User: What surface does this antibody Fv cover on its target, a bacterial YgiT-type zinc finger protein?

Target: MVTTFPKETFIPEKVTYTIEVDGKLIVIENVPARVCLETGEQLFSAETVERIQQLIRNKQKPARVMEVPVFEFA

Starting Fv: VH: QVQLVQSGAEVKKPGASVKVSCKASGYTFTKHNIHWVRQAPGQGLEWMGYINPRLDTTNYHQNFKDRVTMTRDTSISTAYMELSRLRSDDTAVYYCARSLAANSLIPLMAPWGQGTTVTVSS VL: DIVMSQSPSSLSASVGDRVTITCKSSQSLYDSDFDLDALAWYQQKPGKSPKLLIYWASSRLSGVPDRFSGSGSGTDFTLTISSLQPEDFATYYCQQFYDDATFGQGTKLEIK

Predicted starting complex, target first:
Amino acid sequence: MVTTFPKETFIPEKVTYTIEVDGKLIVIENVPARVCLETGEQLFSAETVERIQQLIRNKQKPARVMEVPVFEFA
Amino acid sequence: QVQLVQSGAEVKKPGASVKVSCKASGYTFTKHNIHWVRQAPGQGLEWMGYINPRLDTTNYHQNFKDRVTMTRDTSISTAYMELSRLRSDDTAVYYCARSLAANSLIPLMAPWGQGTTVTVSS
Amino acid sequence: DIVMSQSPSSLSASVGDRVTITCKSSQSLYDSDFDLDALAWYQQKPGKSPKLLIYWASSRLSGVPDRFSGSGSGTDFTLTISSLQPEDFATYYCQQFYDDATFGQGTKLEIK
């Protein structure tokens, strides 16, 4: 039972950011963010968002790749 | 409440391997990295690495890279650390610890498991 | 590895005393993405696992008494306990998180 607003504590963190672009899963590591300890909500600065967009737009060579299994539901 | 519960004490001979388990509860297991830290008797803390249980990816400290394997089973919310080719100076308490924040690569660790004593003797 | 050196290695103090523990890193822990230093402090009581007190050099984790404070920047950091309590008997570790993790050797605090 909650009788007050939930506490939110945002701390500076380096996170793993995952996004789907053109049907491909892209993982970006060590992305600066502020993360809510209570909820896991992530906040990114405008500078960080711009760097993410540049990485995607410029199609930079990945540091490494991983295999992602795809399953059929049946 | 967030809790990490580790497997019991182990006694091993030099050259053997040990596998320590760390069962998580009270949060979504795949949202936080699990770190492993050891502490030799009367000594300080030594970080061994982490596993990202969502991606099944690892980062091992260079001192352990050749001998440690970190794994997990998401179906039972359990992380594992296996150390091979044991030597007497591997005698220590081995801790698992959760990353403080979700999706964090930073080794800020809370909470910690209760520790697993591993004794390596001939 | 970034080497962390703590001082003193042990000390004795009385309840109510102000206690200062220092930590020095072999290189700067300054993170330019946040303008903060990547340093944490842990408390470990005998027979127990470590407990996080301070992160990003000066931020107190929720539930940590306000008598604990962290300060410093660059390579020089300090943990202060403003009014020592009997339950503060423990070993204290600093930890860098700038590049992986490295702990100081610990400072054992004994209550007279």
């Amino acid at each position: 039972m909650v009788t007050t607003f939930p506490k939110e504590t945002f701390i500076p963190e380096k996170v793993t950011y995952t996004i789907e672009v053109d049907g491909k899963l892209i993982v970006i590591e060590n992305v600066p963010a502020r993360v809510c300890l209570e909820t896991g909500e992530q906040l990114f600065s405008a500078e960080t968002v711009e760097r993410i967009q540049q990485l995607i737009r410029n199609k930079q060579k990945p540091a490494r790749v991983m295999e992602v299994p795809v399953f059929e539901f049946a | 409440q967030v809790q990490l519960v580790q497997s019991g004490a182990e006694v091993k001979k030099p050259g053997a391997s040990v596998k320590v388990s760390c069962k998580a509860s009270g949060y979504t297991f795949t949202k936080h990295n699990i770190h492993w830290v050891r502490q030799a008797p009367g000594q300080g803390l030594e970080w061994m690495g982490y596993i990202n249980p969502r991606l099944d990816t690892t980062n091992y400290h260079q001192n352990f890279k050749d001998r440690v394997t970190m794994t997990r089973d998401t179906s039972i919310s359990t992380a594992y650390m296996e150390l091979s080719r044991l030597r007497s100076d591997d005698t220590a308490v081995y801790y698992c610890a959760r990353s403080l924040a979700a999706n964090s690569l930073i080794p800020l660790m809370a909470p910690w498991g209760q520790g697993t004593t591993v004794t390596v003797s001939s | 590895d970034i080497v962390m050196s703590q001082s003193p290695s042990s000390l004795s103090a009385s309840v109510g005393d102000r206690v200062t523990i220092t930590c020095k890193s072999s290189q700067s822990l300054y993170d330019s993405d946040f303008d903060l230093d990547a340093l944490a402090w842990y408390q470990q009581k005998p027979g127990k696992s470590p407990k996080l007190l301070i992160y990003w050099a000066s931020s107190r984790l929720s539930g940590v008494p306000d008598r604990f404070s962290g300060s410093g920047s660059g390579t020089d950091f300090t943990l202060t306990i403003s009014s020592l309590q009997p339950e503060d008997f423990a070993t204290y570790y600093c930890q860098q998180f700038y590049d992986d993790a490295t702990f100081g050797q610990g400072t054992k605090l004994e209550i007279k």

Reply: It covers mostly strands, centered on target I11 to T16 and V27 to V35, using chiefly CDR-H3 and CDR-L1. The structures and all effects on binding are computed predictions, not measurements. Binder residues are marked heavy or light, and numbering runs sequentially along each chain. The parent sequence is the best design so far.

User: My colleague thinks the heavy L100T variant binds more poorly than the parent sequence. Is that true?

Reply: Yes, predicted binding is weaker, so the mutation is dropped. Leucine touches target I11 and L37, while threonine reaches only L37. A shorter, more polar side chain probably covers this hydrophobic patch less well.

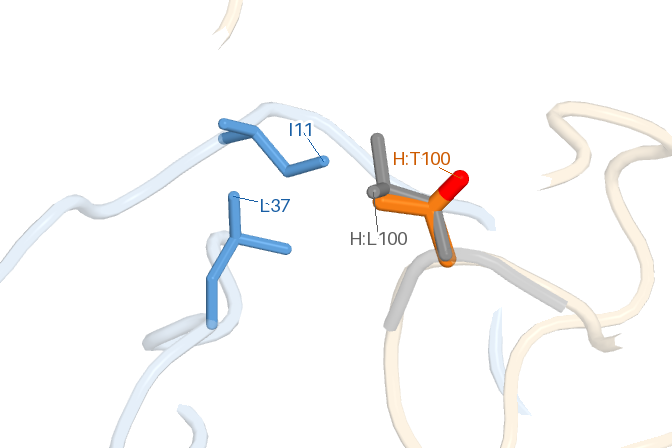
Heavy L100T beside target I11 and L37, with the old side chain gray, the new one orange and target residues blue. Dashes in these pictures mark polar contacts in a single prediction; the discussion ignores those that don't recur across predictions.

User: Does binding survive heavy S104L intact?

Reply: No, it is predicted to weaken sharply, so serine stays. Its hydroxyl hydrogen-bonds to target E13, which leucine's side chain cannot do. The variant cannot be placed reliably, so that loss and any crowding are inferences.

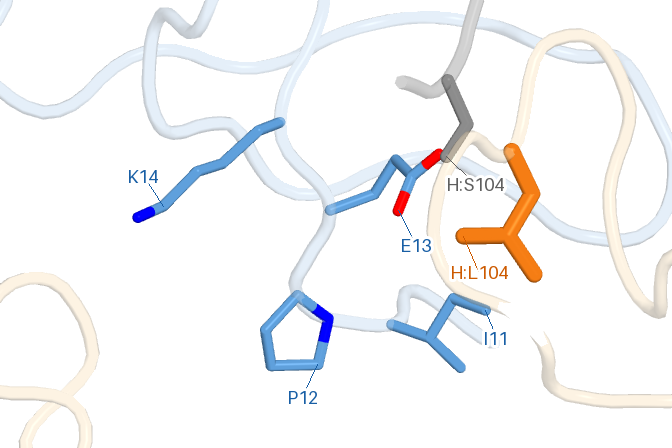
Heavy S104L with target I11 to K14.

User: Does heavy L100I with heavy I106L lose or gain affinity?

Reply: It gains predicted affinity and becomes the parent sequence. Heavy I100 touches target L37 but here loses I11, and heavy L106 lies against target E13 and K14 as isoleucine did. These contacts do not explain the gain, and neither mutation can be credited alone.

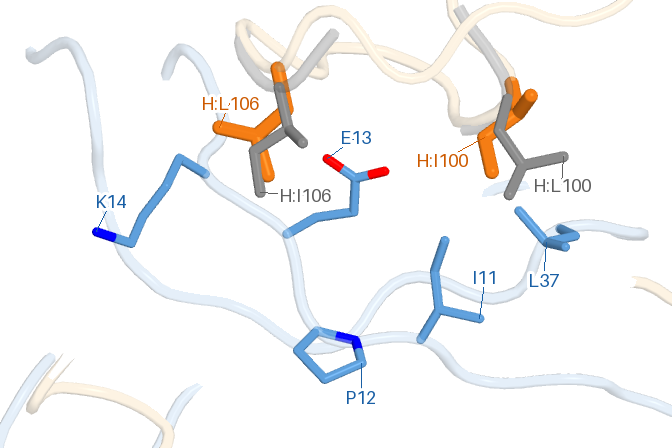
Heavy L100I and I106L with target I11, E13, K14 and L37.

User: Is binding lost with heavy S99P plus light F34W?

Reply: No, modelled binding improves, and both mutations carry forward. Light W34 keeps phenylalanine's contacts with target P12, P32, A33 and R34, and trades packing against E13 and K14 for a hydrogen bond to the E13 backbone, plausibly through its indole NH.

Heavy position 99 has no lasting target contact either way, though proline may stiffen the loop. Heavy N103 also gains contact with target V15, and light S62 a hydrogen bond to target K7. Either mutation could be responsible.

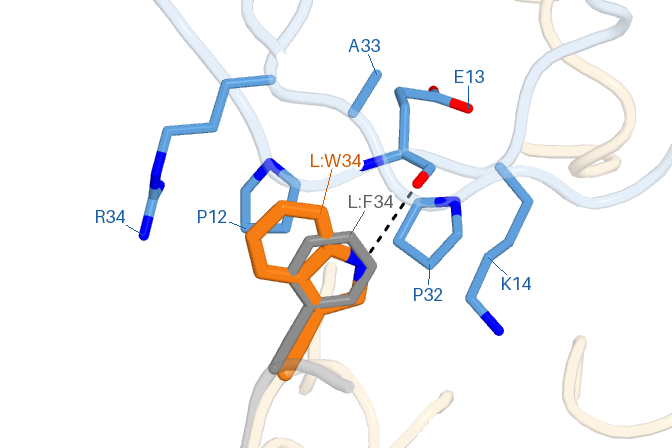
Light F34W with target P12, E13 and P32 to R34.

User: Is my colleague right that heavy L106K binds more poorly than the parent sequence?

Reply: Yes, far more poorly in the prediction, so leucine remains. It rests against target E13 and K14, whereas the lysine variant has no dependable modelled arrangement. A charge may be costly in this packed spot, especially beside the positive K14.

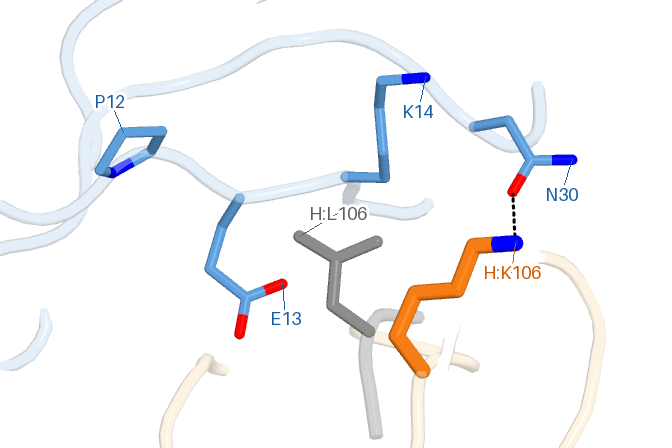
Heavy L106K with target P12, E13, K14 and N30.

User: Does binding hold up under light D33M with light Y55V?

Reply: No, computed binding weakens, and neither is kept. Methionine still touches target P32 but loses aspartate's salt bridge and packing with K14. Valine gives up tyrosine's contact with target I11. Both losses could matter, and this variant cannot separate them.

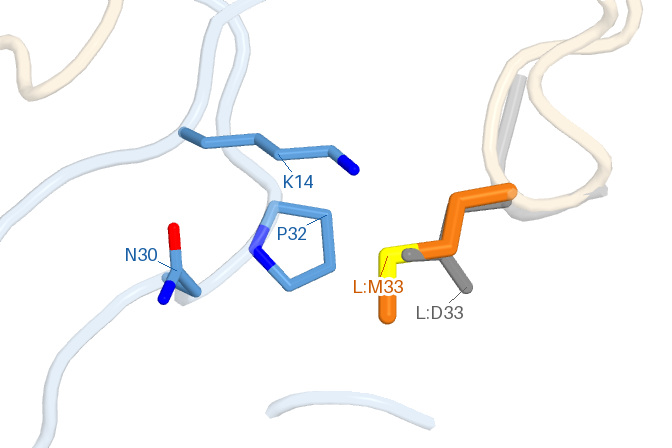
Light D33M with target K14, N30 and P32.

User: Does heavy L105D lose or gain affinity relative to the parent sequence?

Reply: It gains predicted affinity and joins the parent sequence. Aspartate keeps the main-chain hydrogen bond with target K14 and the contacts with V15 and N30. It leaves E29, meets T16, and adds hydrogen bonds to the T16 side chain and the T16 and N30 backbones. Heavy N103 also gains a hydrogen bond to target Q42. The carboxylate probably satisfies polar groups that leucine could not.

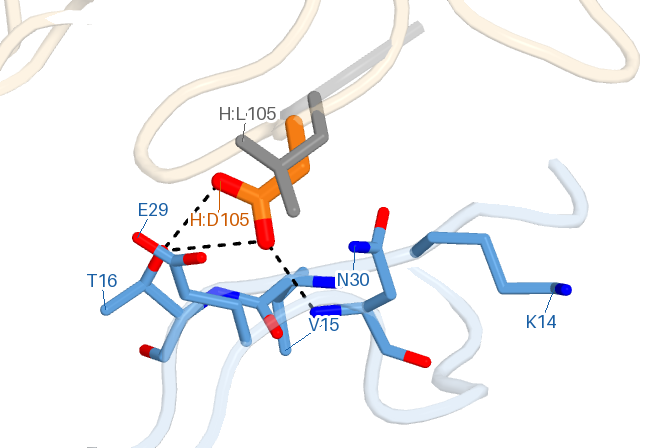
Heavy L105D with target K14 to T16, E29 and N30.

User: Is binding lost with heavy A101G and heavy L106Q together?

Reply: Yes, modelled binding declines, and both are discarded. Alanine sits against target E13 and V35, which glycine only grazes. Glutamine keeps leucine's contact with target K14 and hydrogen-bonds to its backbone, but loses E13. Heavy N103 also loses hydrogen bonds to the target T16 backbone and Q42. The new bond apparently cannot offset a looser loop.

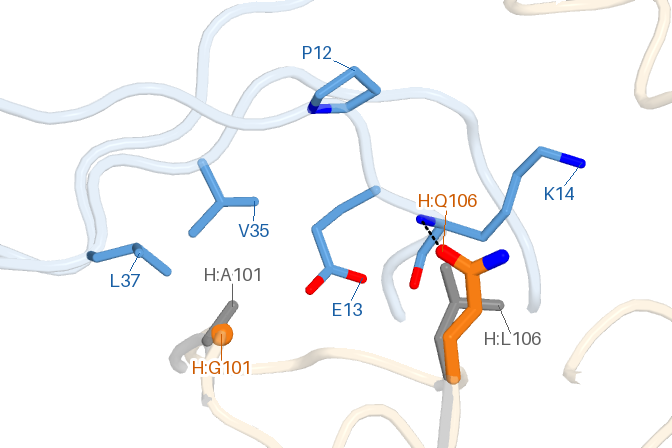
Heavy A101G and L106Q with target E13, K14, V35 and L37.

User: My colleague expects weaker binding from heavy S104T. Do you agree?

Reply: Yes, it is predicted to be weaker, so the parent sequence stands. Threonine keeps the hydrogen bond to target E13, presses against that residue and adds a bond to the K14 backbone. However, heavy N103 loses its bond to target Q42, and heavy D105 its bond to the target T16 backbone. Even an extra methyl seems to disturb the neighbors.

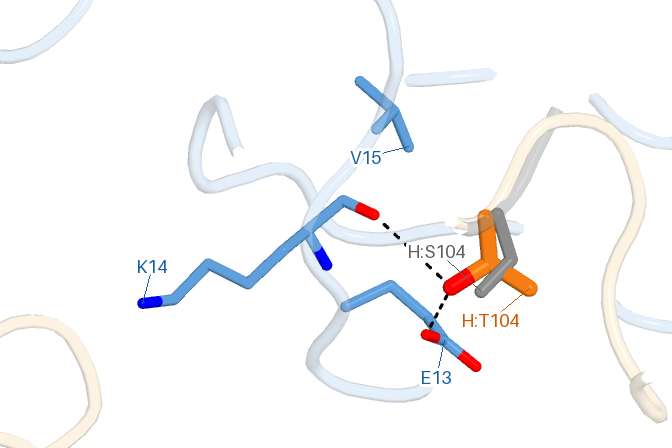
Heavy S104T with target E13, K14 and V15.

User: Does binding come through heavy S104R intact?

Reply: No, expected binding falls steeply, and the mutation is rejected. Arginine could in principle replace serine's hydrogen bond to target E13 with a salt bridge, but no trustworthy complex emerges. It is probably too large for the site.

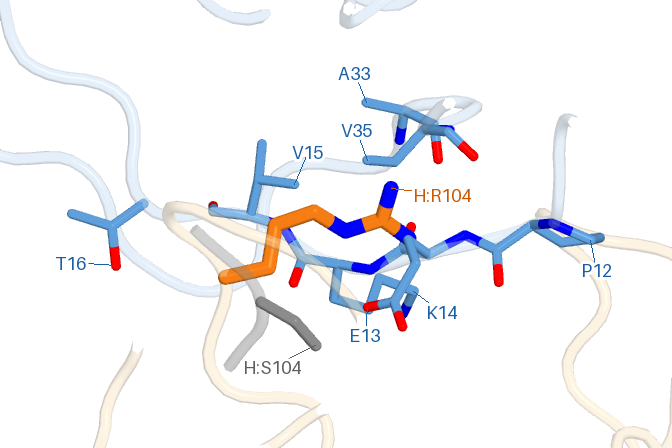
Heavy S104R laid onto the earlier design's pose, with target P12 to T16, A33 and V35.

User: Does affinity rise or fall with heavy A101S?

Reply: Neither, as predicted affinity is about the same, and alanine stays. Serine preserves the contacts with target E13 and V35 and adds a hydrogen bond to E13. That bond may merely repay the cost of stripping water from the hydroxyl.

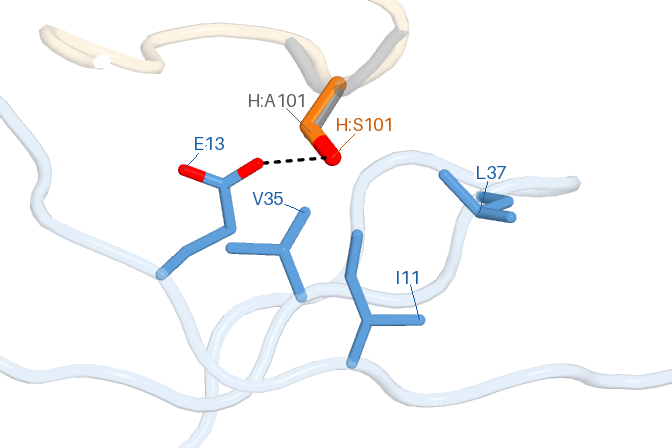
Heavy A101S with target I11, E13, V35 and L37.

User: Is binding lost with heavy N52E plus heavy S104G?

Reply: Yes, computed binding declines, so neither is adopted. Heavy N52 only brushes target T16, and glutamate finds no stable partner. Glycine loses serine's hydrogen bond to target E13. The backbones of heavy D105 and L106 now bond to E13, but heavy N103 loses its bonds to the target T16 backbone and heavy L55 leaves target V27. This suggests a shifted loop, though either mutation may contribute.

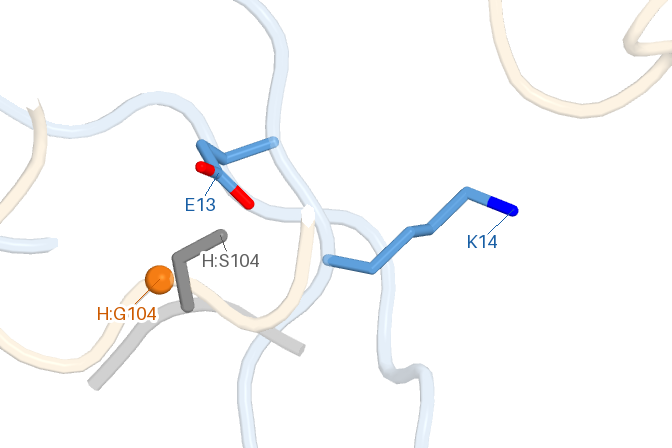
Heavy S104G with target E13 and K14.

User: Does heavy D105P with light W34F bind more poorly, as my colleague suspects?

Reply: Yes, predicted binding is far poorer, and the parent sequence is unchanged. The variant's placement is too uncertain to read contacts from. Proline removes the carboxylate that bonds to target T16 and N30 and could disrupt backbone pairing with K14. Phenylalanine lacks tryptophan's donor for the target E13 backbone. Their shares of the loss are unknown.

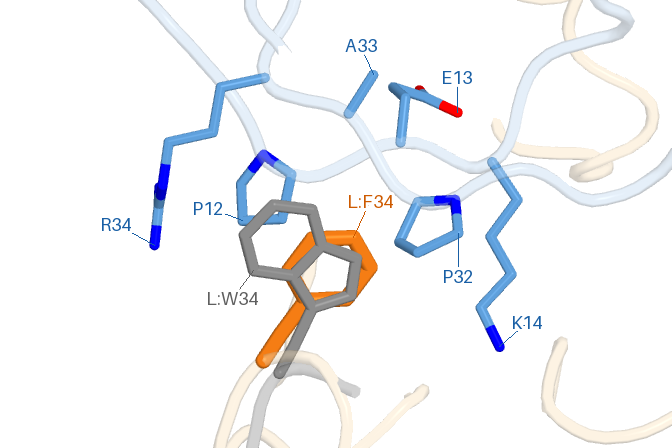
Light W34F with target P12 to K14 and P32 to R34.

User: Does binding withstand heavy S104K?

Reply: No, modelled binding weakens greatly, so serine and its hydrogen bond to target E13 remain. As with leucine and arginine, no reliable complex results. Since both neutral and charged large residues fare badly, size is the likeliest cause.

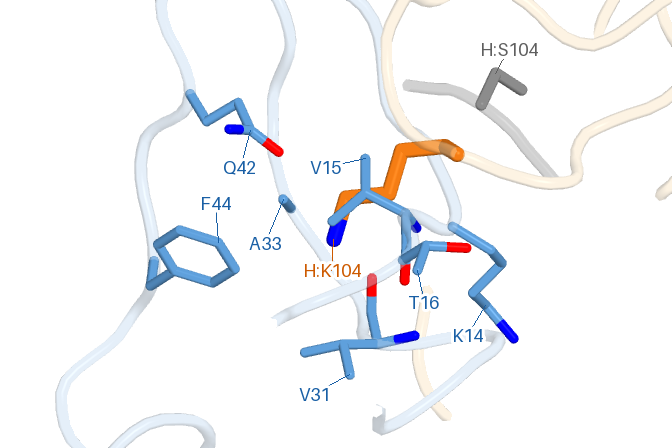
Heavy S104K laid onto the earlier design's pose, with target K14 to T16, Q42 and F44.

User: Does heavy D105L with light W34F lose or gain affinity?

Reply: It loses predicted affinity, so neither reversion is kept. Leucine retains backbone pairing with target K14 and touches E29 and N30, but aspartate's hydrogen bonds to T16 and N30 vanish, as does the bond from heavy N103 to target Q42. Phenylalanine covers target P12 to K14, P32 and A33, but loses R34 and the E13 backbone bond. The drop is smaller than with heavy P105 beside the same light F34, suggesting that proline carries its own penalty.

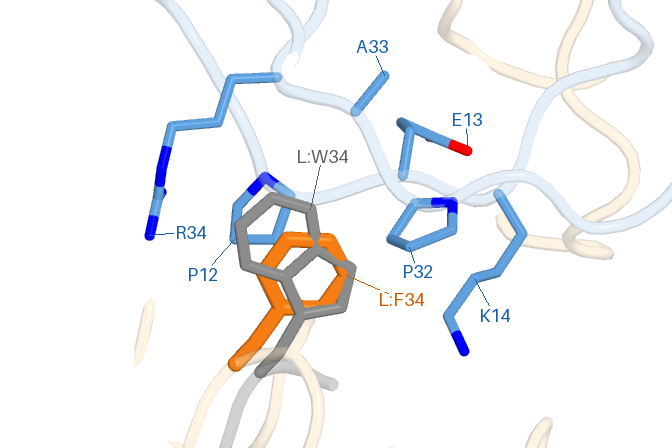
Light W34F with target P12, E13, K14 and P32 to R34.

User: Is binding lost with heavy I100L and heavy D105L?

Reply: Yes, it is expected to decline, and the parent sequence stands. Heavy I100 touches target I11 and L37 in the current parent, while leucine touches only L37. Heavy L105 again forfeits the hydrogen bonds to target T16 and N30, and heavy N103 its bond to target Q42. This fits the earlier benefit of aspartate, but leaves the effect of heavy I100L unresolved.

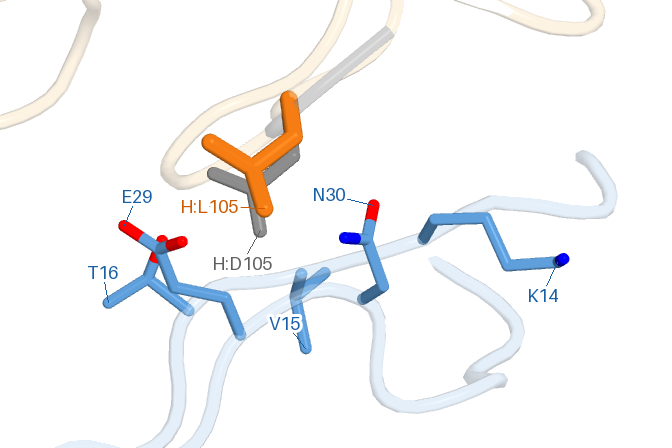
Heavy D105L with target K14 to T16, E29 and N30.

User: Which design comes out best overall?

Reply: The best design is: VH: QVQLVQSGAEVKKPGASVKVSCKASGYTFTKHNIHWVRQAPGQGLEWMGYINPRLDTTNYHQNFKDRVTMTRDTSISTAYMELSRLRSDDTAVYYCARPIAANSDLPLMAPWGQGTTVTVSS VL: DIVMSQSPSSLSASVGDRVTITCKSSQSLYDSDWDLDALAWYQQKPGKSPKLLIYWASSRLSGVPDRFSGSGSGTDFTLTISSLQPEDFATYYCQQFYDDATFGQGTKLEIK

It carries heavy S99P, L100I, L105D and I106L with light F34W. Its predicted binding is far better than that of the starting Fv, and its interface is modelled with confidence.

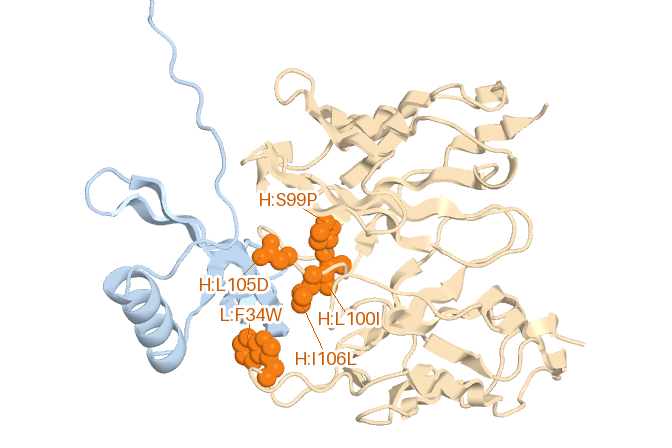
The whole final complex, with the target pale blue, the binder pale orange and side chains that differ from the start as orange spheres.

User: What does this target want from a binder?

Reply: The predictions favor a CDR-H3 that pairs with the target strand, joining the backbones of heavy N103 and D105 to target T16 and K14. Aspartate at heavy 105, bonding to target T16 and N30, is the only individually isolated gain. Heavy 104 favors a small serine facing target E13, and heavy 101 accepts alanine or serine.

Around that polar center, the favored design has aliphatic residues at heavy 100, against target I11 and L37, and heavy 106, against target E13 and K14. Light W34 and Y55 supply aromatic contacts with target P12 and I11, while light D31 and D33 pair with target K14. These light-chain preferences are less certain, resting on paired mutations or contacts alone.

The predictions argue against enlarging heavy 104, and against threonine at heavy 100, proline at heavy 105 or lysine at heavy 106. They also disfavor adding a hydrogen bond when it costs neighboring residues theirs.